# Designing a minibinder against a Geoalkalibacter lipoprotein

The target was a lipoprotein from Geoalkalibacter, and the binder was an 85-residue helical miniprotein.

Target sequence: MKKSCLLLVLAFFTLSLACTERQDVAPEQVLEETENIRQVAMFEDQQGSRIVAFEFAPGVSAEKIRDHAESLRHVEGRLLGAYFFEEGSRSIPPNILRRSLAIMNAVDLLYDTPEVDKWHFAFMRPFAGESRFVDCVENPQDALCRKGD

Starting binder: GRRRRRRFRRRLRRKFRELLRPARRALRKLRRRRGRSARDRRIIRFLARSIRELERALEDDDFDDDAETIFLELRWFLQTYLADQ

Folding the sequences together gives this model.
């Protein structure tokens, strides 16, 4: 009888741990990720302009990252900025972007926070004009890549 | 709170004023160019519209999401454009 009660307690404990892990997903945030490209931070204003950050696994091709960027949700006529960090980088902490007051504040935090590493790729859809995808390792002086400048 | 938002607005005013100087210079230079291409004319229209919006935001002390978006895109454009000169 006492050993049977101990086994029930252990089974109950393991079920509780499994249920706890299901709460890692943020319900108010729509994640735009694949197995090898993980969304790590996002800010969106009331008009639908947004900045989003991703980490990508080693070996993911530039073409796959560009295709991912071009597939991102976008409100026509609003800014979309997407920034792609190598896995293990010190990307911008999610709570900092989420607590931004405005789109300029989110951009400035990304570009001006010294604890944030340089991203490898940048993608921008402007409110007017054509989208741009830039390899920031190959083009470190591009405006989308000039962190701290 | 209110102090953080006031500091943020003061910083926005400064950034807008500082960006207007090179933006106005670029516009003046393009307007003086002879044999302007279709691309040059599109850039002139973009700079003129963007400058007007930044000036409106400063005059009205009204920095809405549209003004901030226009500021960011103008800043990125000028960084690219001036590097190519």
């Amino acid at each position: 009888m006492k050993k049977s009660c101990l086994l029930l307690v252990l089974a109950f404990f393991t079920l509780s741990l499994a249920c706890t892990e299901r709460q890692d997903v943020a319900p108010e945030q729509v994640l735009e990720e694949t197995e090898n490209i993980r969304q790590v931070a996002m800010f969106e204003d009331q008009q639908g302009s947004r900045i989003v950050a991703f980490e990508f696994a080693p070996g993911v091709s530039a073409e796959k990252i560009r295709d991912h960027a071009e597939s991102l949700r976008h409100v026509e006529g609003r800014l979309l900025g997407a920034y792609f960090f190598e896995e293990g980088s010190r990307s911008i902490p999610p709570n900092i972007l989420r607590r931004s007051l405005a789109i300029m504040n989110a951009v400035d935090l990304l570009y001006d926070t010294p604890e944030v590493d340089k991203w490898h790729f940048a993608f921008m859809r402007p409110f007017a004009g054509e989208s741009r995808f830039v390899d920031c390792v190959e083009n470190p002086q591009d405006a989308l890549c000039r962190k701290g400048d | 709170g209110r102090r953080r938002r006031r500091r943020f607005r003061r910083r926005l005013r400064r950034k807008f004023r500082e960006l207007l100087r090179p933006a106005r210079r670029a516009l003046r230079k393009l307007r003086r160019r002879r044999g302007r291409s279709a691309r040059d004319r599109r850039i002139i229209r973009f700079l003129a519209r963007s400058i007007r919006e930044l000036e409106r935001a400063l005059e009205d002390d009204d920095f809405d999401d549209d003004a901030e978006t226009i500021f960011l895109e103008l800043r990125w454009f000028l960084q690219t454009y001036l590097a190519d000169q």

The target site combined a helical face (I103, M104, V107, D108, Y111), neighbouring strands (D45, S49, R78, L79, M124) and loops around F127 and L144. The binder met it mainly through helix 3, with support from helix 1. All structures and binding outcomes described here were computed, not measured. Each design was compared with its parent sequence, the best one up to that point.

## 1. D65N+D66N

In binder helix 3, D65 lay against target Q47 and the like-charged D45, while D66 formed a salt bridge with target R78. The D65N+D66N variant's predicted engagement with the target remained steady, and the parent sequence stayed. N65 kept its neighbours, but N66 only grazed R78. Relief of repulsion may have offset the lost salt bridge.

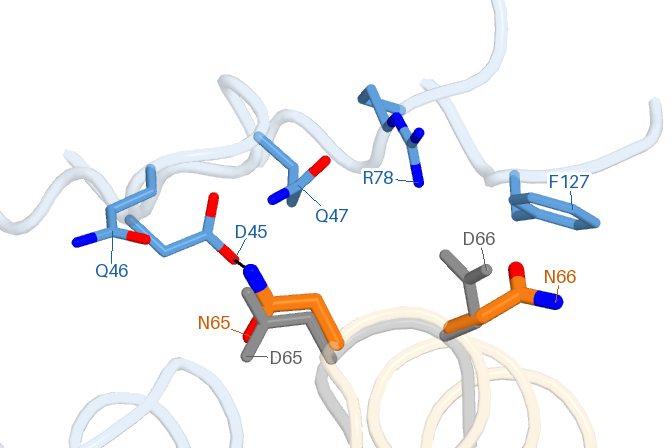
D65N+D66N near target D45, Q47 and R78, with old side chains gray, new ones orange and target residues blue. Throughout, dashed lines are the polar contacts of just the one model drawn; some don't hold up in repeat predictions, and the text doesn't count them.

## 2. T69N+T80Q

In helix 3, T69 rested on target F127, and T80 hardly reached target A143. The T69N+T80Q change greatly helped predicted binding and was carried forward. N69 hydrogen-bonded to target S49 and the L79 backbone, while Q80 met target D142 and bonded to the A143 backbone. The longer amides probably reached partners that threonine could not, though neither change was tested alone.

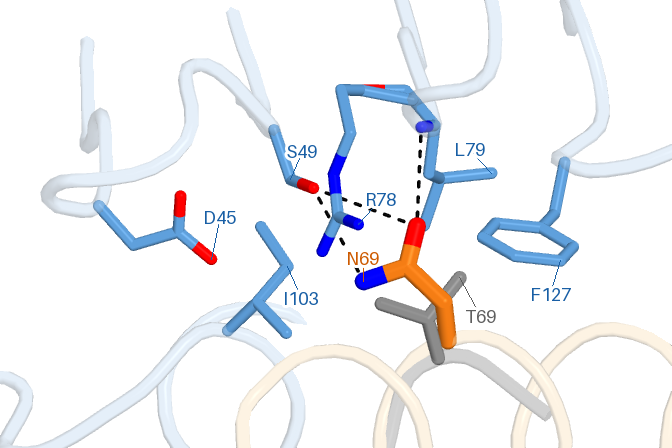
T69N beside target S49, L79 and F127.

## 3. D65Y+R75A

D65 sat beside target D45 and Q47, and R75, further along helix 3, paired with target D108. After D65Y+R75A, the binder was predicted to bind far more loosely, and both changes were dropped. No reliable bound arrangement emerged. The lost salt bridge, the bulky tyrosine or both could have been responsible.

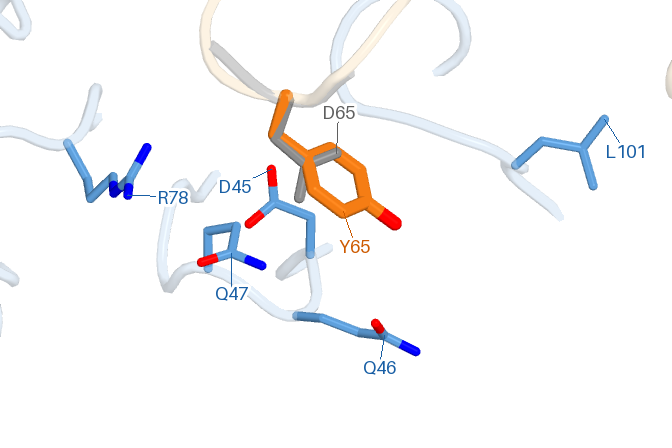
D65Y near target D45, Q47 and R78.

## 4. F71Y+E73S

In helix 3, F71 touched target M104, while E73 lay along target P126 and F127 and hydrogen-bonded to that loop's backbone. The F71Y+E73S variant's modelled engagement faded sharply, so it was discarded. Y71 still touched M104, but S73 bonded only to F127, losing target A128, and helix 1 contacts shifted. Serine may have been too short, although the tyrosine hydroxyl could also have contributed.

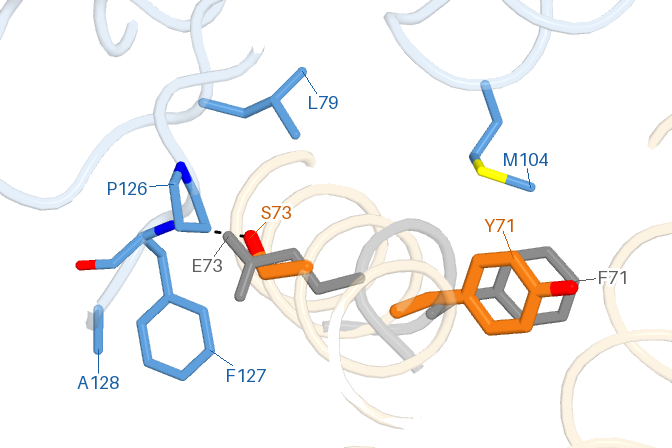
F71Y+E73S with target M104, P126, F127 and A128.

## 5. K15M

K15, in helix 1, formed a salt bridge with target D108. The K15M change hurt predicted binding and was not kept. Methionine settled against target M104 instead, a nonpolar contact that apparently did not repay the lost charge pair.

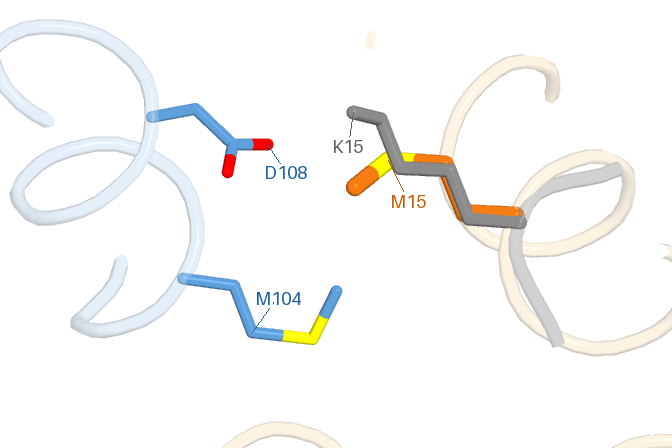
K15M with target M104 and D108.

## 6. D65K+N69H

D65 bordered target D45 and Q47, and N69 hydrogen-bonded to target S49 and the L79 backbone. After D65K+N69H, the binder was expected to bind more loosely, and the parent sequence stayed. K65 touched only Q47, forming no salt bridge with D45. H69 kept the S49 bond but lost the backbone one, which may explain part of the decline.

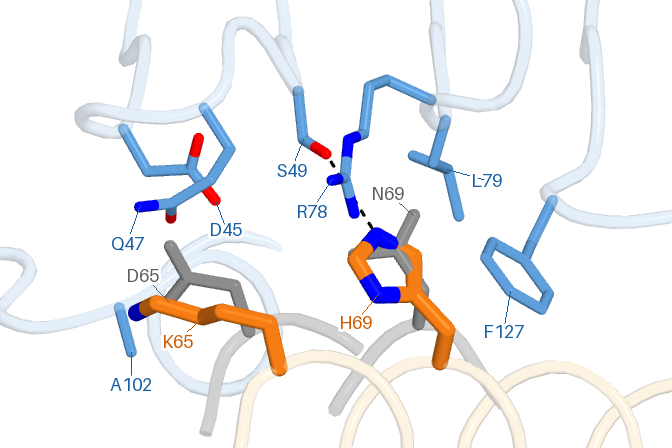
D65K+N69H among target D45, Q47, S49 and L79.

## 7. E68Q

E68, in helix 3, contacted target I103 and M104 and hydrogen-bonded to their backbone. The E68Q variant's predicted engagement intensified, and it became the parent sequence. Q68 still touched both but bonded only to M104, which binder K15 now also reached. A neutral amide probably cost less to bury here than a carboxylate.

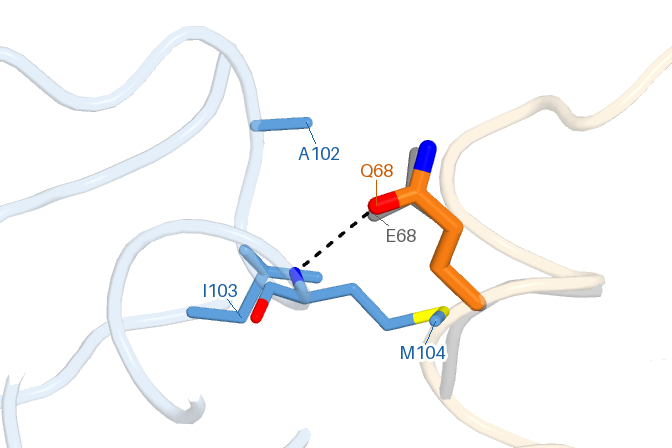
E68Q against target A102, I103 and M104.

## 8. E73D

E73 lay against target P126 and F127, bonding to the F127 backbone. The E73D change was neutral for predicted binding and was not adopted. Aspartate kept those contacts and added a bond to the target A128 backbone, so the shorter acid seemed adequate in this setting.

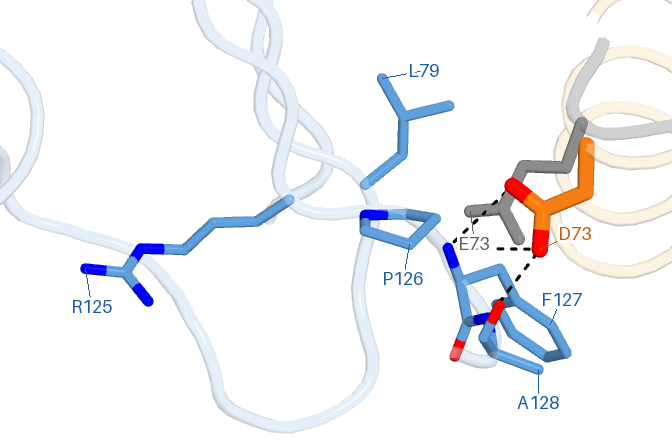
E73D beside target P126, F127 and A128.

## 9. E73Y

Tyrosine replaced the same glutamate, which hydrogen-bonded to the target F127 backbone. After E73Y, the binder was predicted to bind more loosely, so E73 stayed. The ring touched target L79, P126 and F127 without that bond, and binder I70 lost contact with F127. The loop appeared to favor a backbone partner over extra bulk.

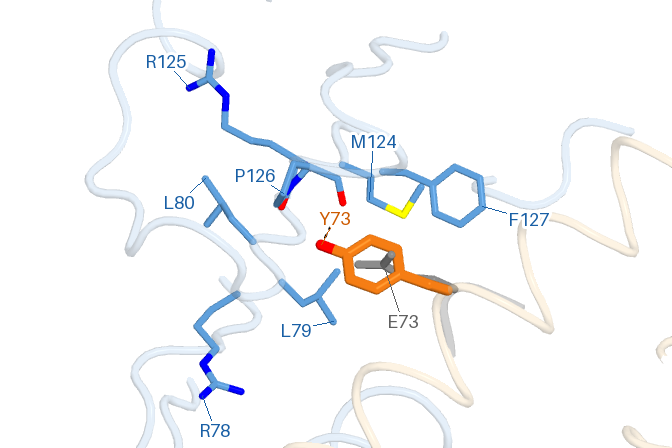
E73Y with target L79, P126 and F127.

## 10. L72A

L72, midway along helix 3, nestled among target L79, I103, M104 and V107. The L72A variant's computed engagement faded drastically, and it was rejected. The binder could no longer be placed with confidence. Alanine's methyl group probably left this hydrophobic pocket unfilled.

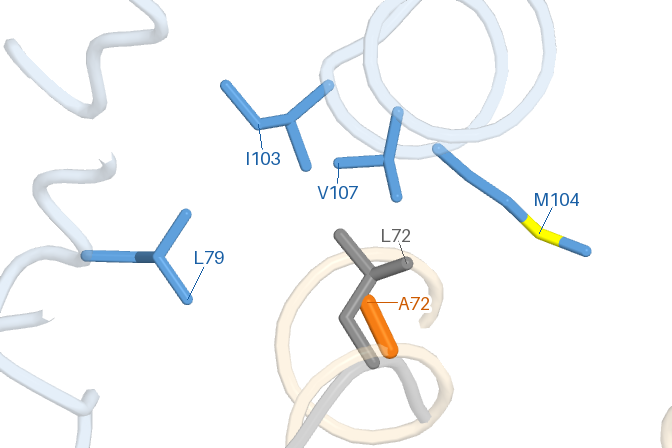
L72A amid target L79, I103, M104 and V107.

## 11. W76F

W76, a helical turn beyond L72, contacted target L79, V107, Y111, M124, A143 and L144, and hydrogen-bonded to Y111. The W76F change helped predicted binding and was carried forward. F76 gave up that bond but kept touching V107, Y111, M124 and L144. Binder N69 gained a bond to the target G77 backbone, and F46 in binder helix 2 reached target A128. The smaller ring may have let the binder seat better.

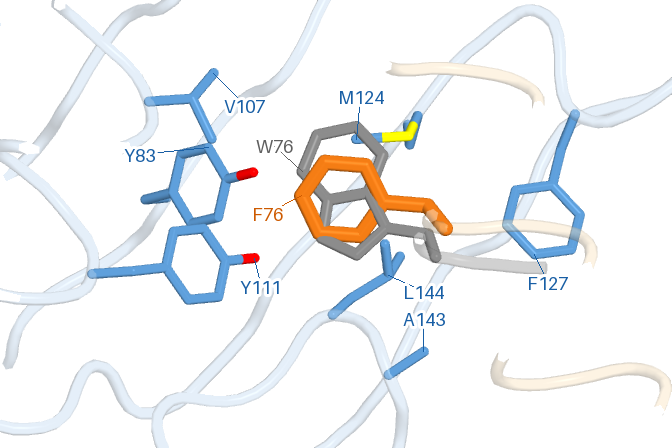
W76F among target V107, Y111, M124 and L144.

## 12. F77V

F77, in helix 3, leaned on target F127 and A128. After F77V, the binder was expected to bind as before, and the parent sequence stayed. Valine reached the same residues, suggesting that a ring was unnecessary here.

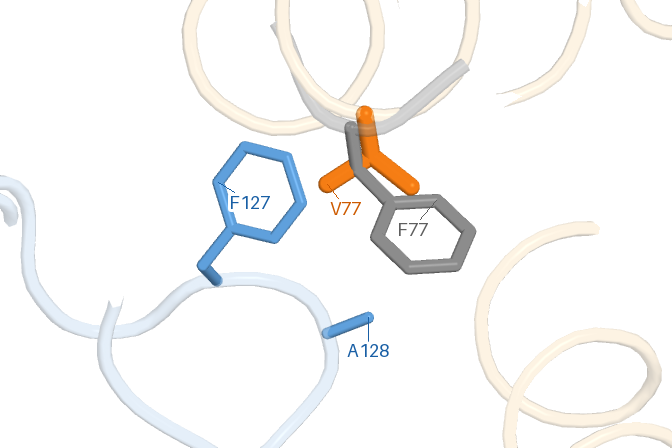
F77V next to target F127 and A128.

## 13. F76I+Q80H

F76 sat among target V107, Y111, M124 and L144, while Q80 touched target R132 and bonded to the A143 backbone. The F76I+Q80H variant's predicted engagement faded steeply, and it was dropped. I76 lost V107 and Y111, and H80 bonded to target D142 instead of A143. Poorer filling by the branched side chain, the exchanged bond or both may have mattered.

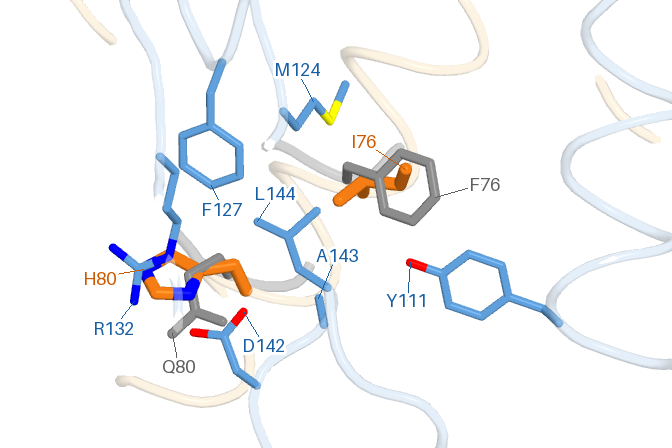
F76I+Q80H with target Y111, M124, D142 and A143.

## 14. D65R

D65 still lay against target Q47 and the acidic D45. The D65R change badly hurt predicted binding and was rejected. No dependable complex emerged, so contacts could not explain why an apparently complementary charge fared poorly. Arginine may simply have been too large.

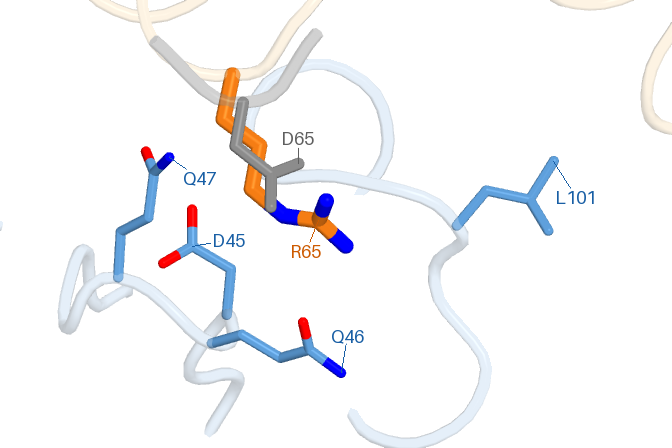
D65R near target D45, Q47 and L101.

## 15. L72H

L72 occupied the pocket lined by target L79, I103, M104 and V107. After L72H, the binder was predicted to bind far more loosely, and leucine stayed. The variant's placement was uncertain. A flat, polar imidazole presumably suited these nonpolar walls poorly.

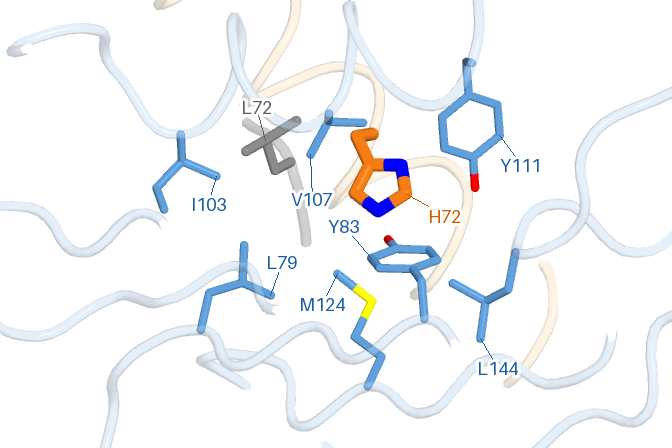
L72H with target L79, I103 and V107.

## 16. E73D

With F76 now in the parent sequence, E73 touched target P126 and bonded to the A128 backbone. The E73D variant's modelled engagement faded this time, and it was set aside. D73 bonded to the target backbone at F127 and A128, but binder N69 lost target G77 and binder Q79 lost target A143. The shorter acid may have pulled the helix from its new seating.

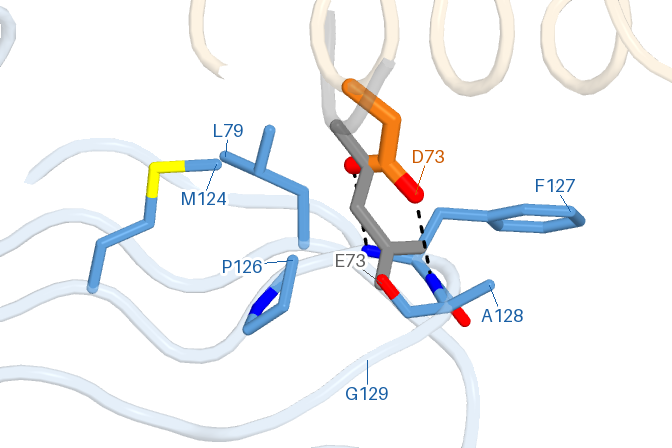
E73D along target P126, F127 and A128.

## 17. F71Q

F71 rested against target M104. The F71Q change was neutral for predicted binding and was not adopted. Glutamine maintained the contact, which suggested that it did not depend on an aromatic ring.

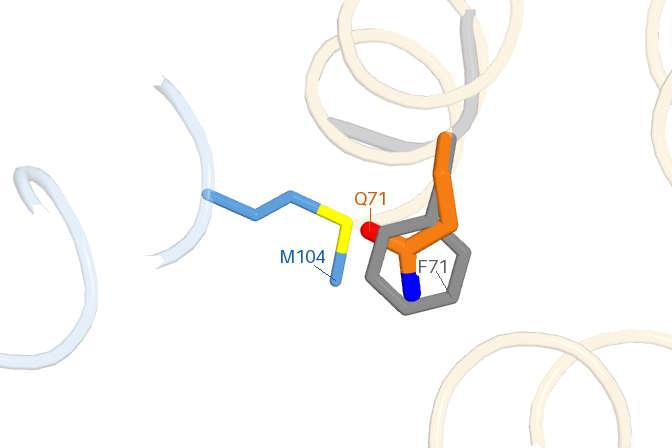
F71Q beside target M104.

## 18. F16L+L72K

F16, in helix 1, touched target M104, and L72 filled the adjoining hydrophobic pocket. After F16L+L72K, the binder was expected to bind far more loosely, and neither change was kept. No trustworthy bound structure resulted. Burying lysine's charge was a plausible cause, given the other L72 variants, but F16L was never tested alone.

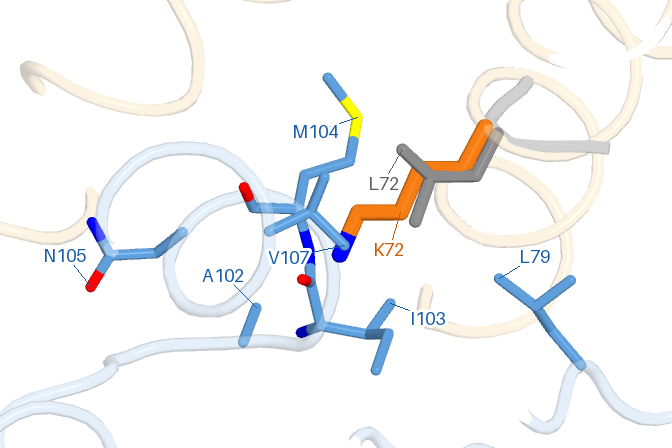
L72K, with the variant overlaid on the parent's pose, near target L79, I103, M104 and V107.

## 19. E73Y+F76Y

E73 bonded to the target A128 backbone, and F76 contacted target V107, Y111, M124 and L144. The E73Y+F76Y variant's predicted engagement faded sharply, and the parent sequence stayed. Y73 lacked the backbone bond, Y76 lost V107 and Y111, and binder F46 and F77 left the target's F127 loop. E73Y had been unfavorable in an earlier parent, and a hydroxyl at position 76 may have added to the cost.

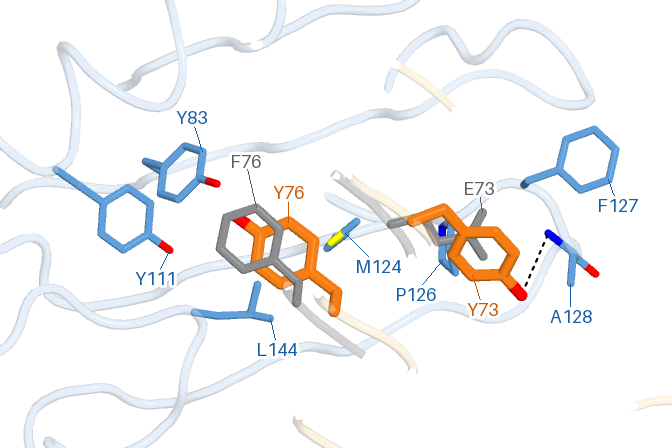
E73Y+F76Y with target Y111, M124, P126, F127 and L144.

## The final design and what the target favored

The best design carried E68Q+T69N+W76F+T80Q. It was predicted to bind far better than the start, with a confidently modelled interface.

Final binder: GRRRRRRFRRRLRRKFRELLRPARRALRKLRRRRGRSARDRRIIRFLARSIRELERALEDDDFDDDAQNIFLELRFFLQQYLADQ

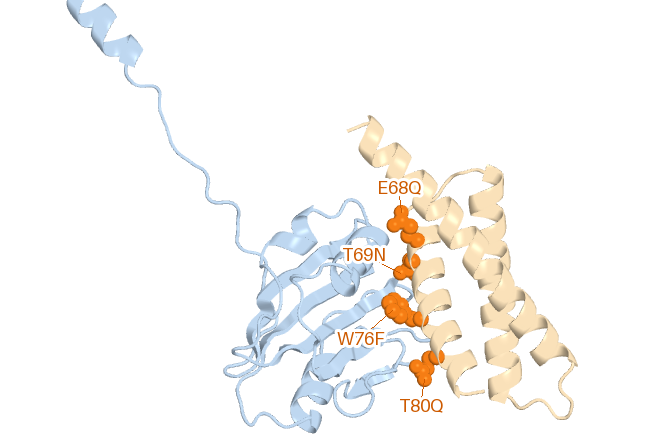
The final complex, with the target pale blue, the binder pale orange and side chains changed from the start as orange spheres.

The predictions favored a nonpolar core on binder helix 3: leucine at 72 against target L79, I103, M104 and V107, and phenylalanine rather than tryptophan at 76 against target V107, Y111, M124 and L144. Around it they favored neutral amides bonding to the target backbone, namely Q68 and the jointly introduced N69 and Q80. Glutamate suited binder position 73, facing the target's F127 loop, and lysine suited position 15, opposite target D108.

The predictions argued against tiny, polar or charged residues at binder position 72, tyrosine at 73, methionine at 15 and arginine at 65, despite the acid nearby. Isoleucine or tyrosine at 76 and loss of R75 fared poorly, but were tested only alongside other changes. Positions 71 and 77 tolerated glutamine and valine, respectively. Aspartate at 73 was tolerated before W76F but not afterwards, so a neutral change was worth retesting once its neighbours had changed.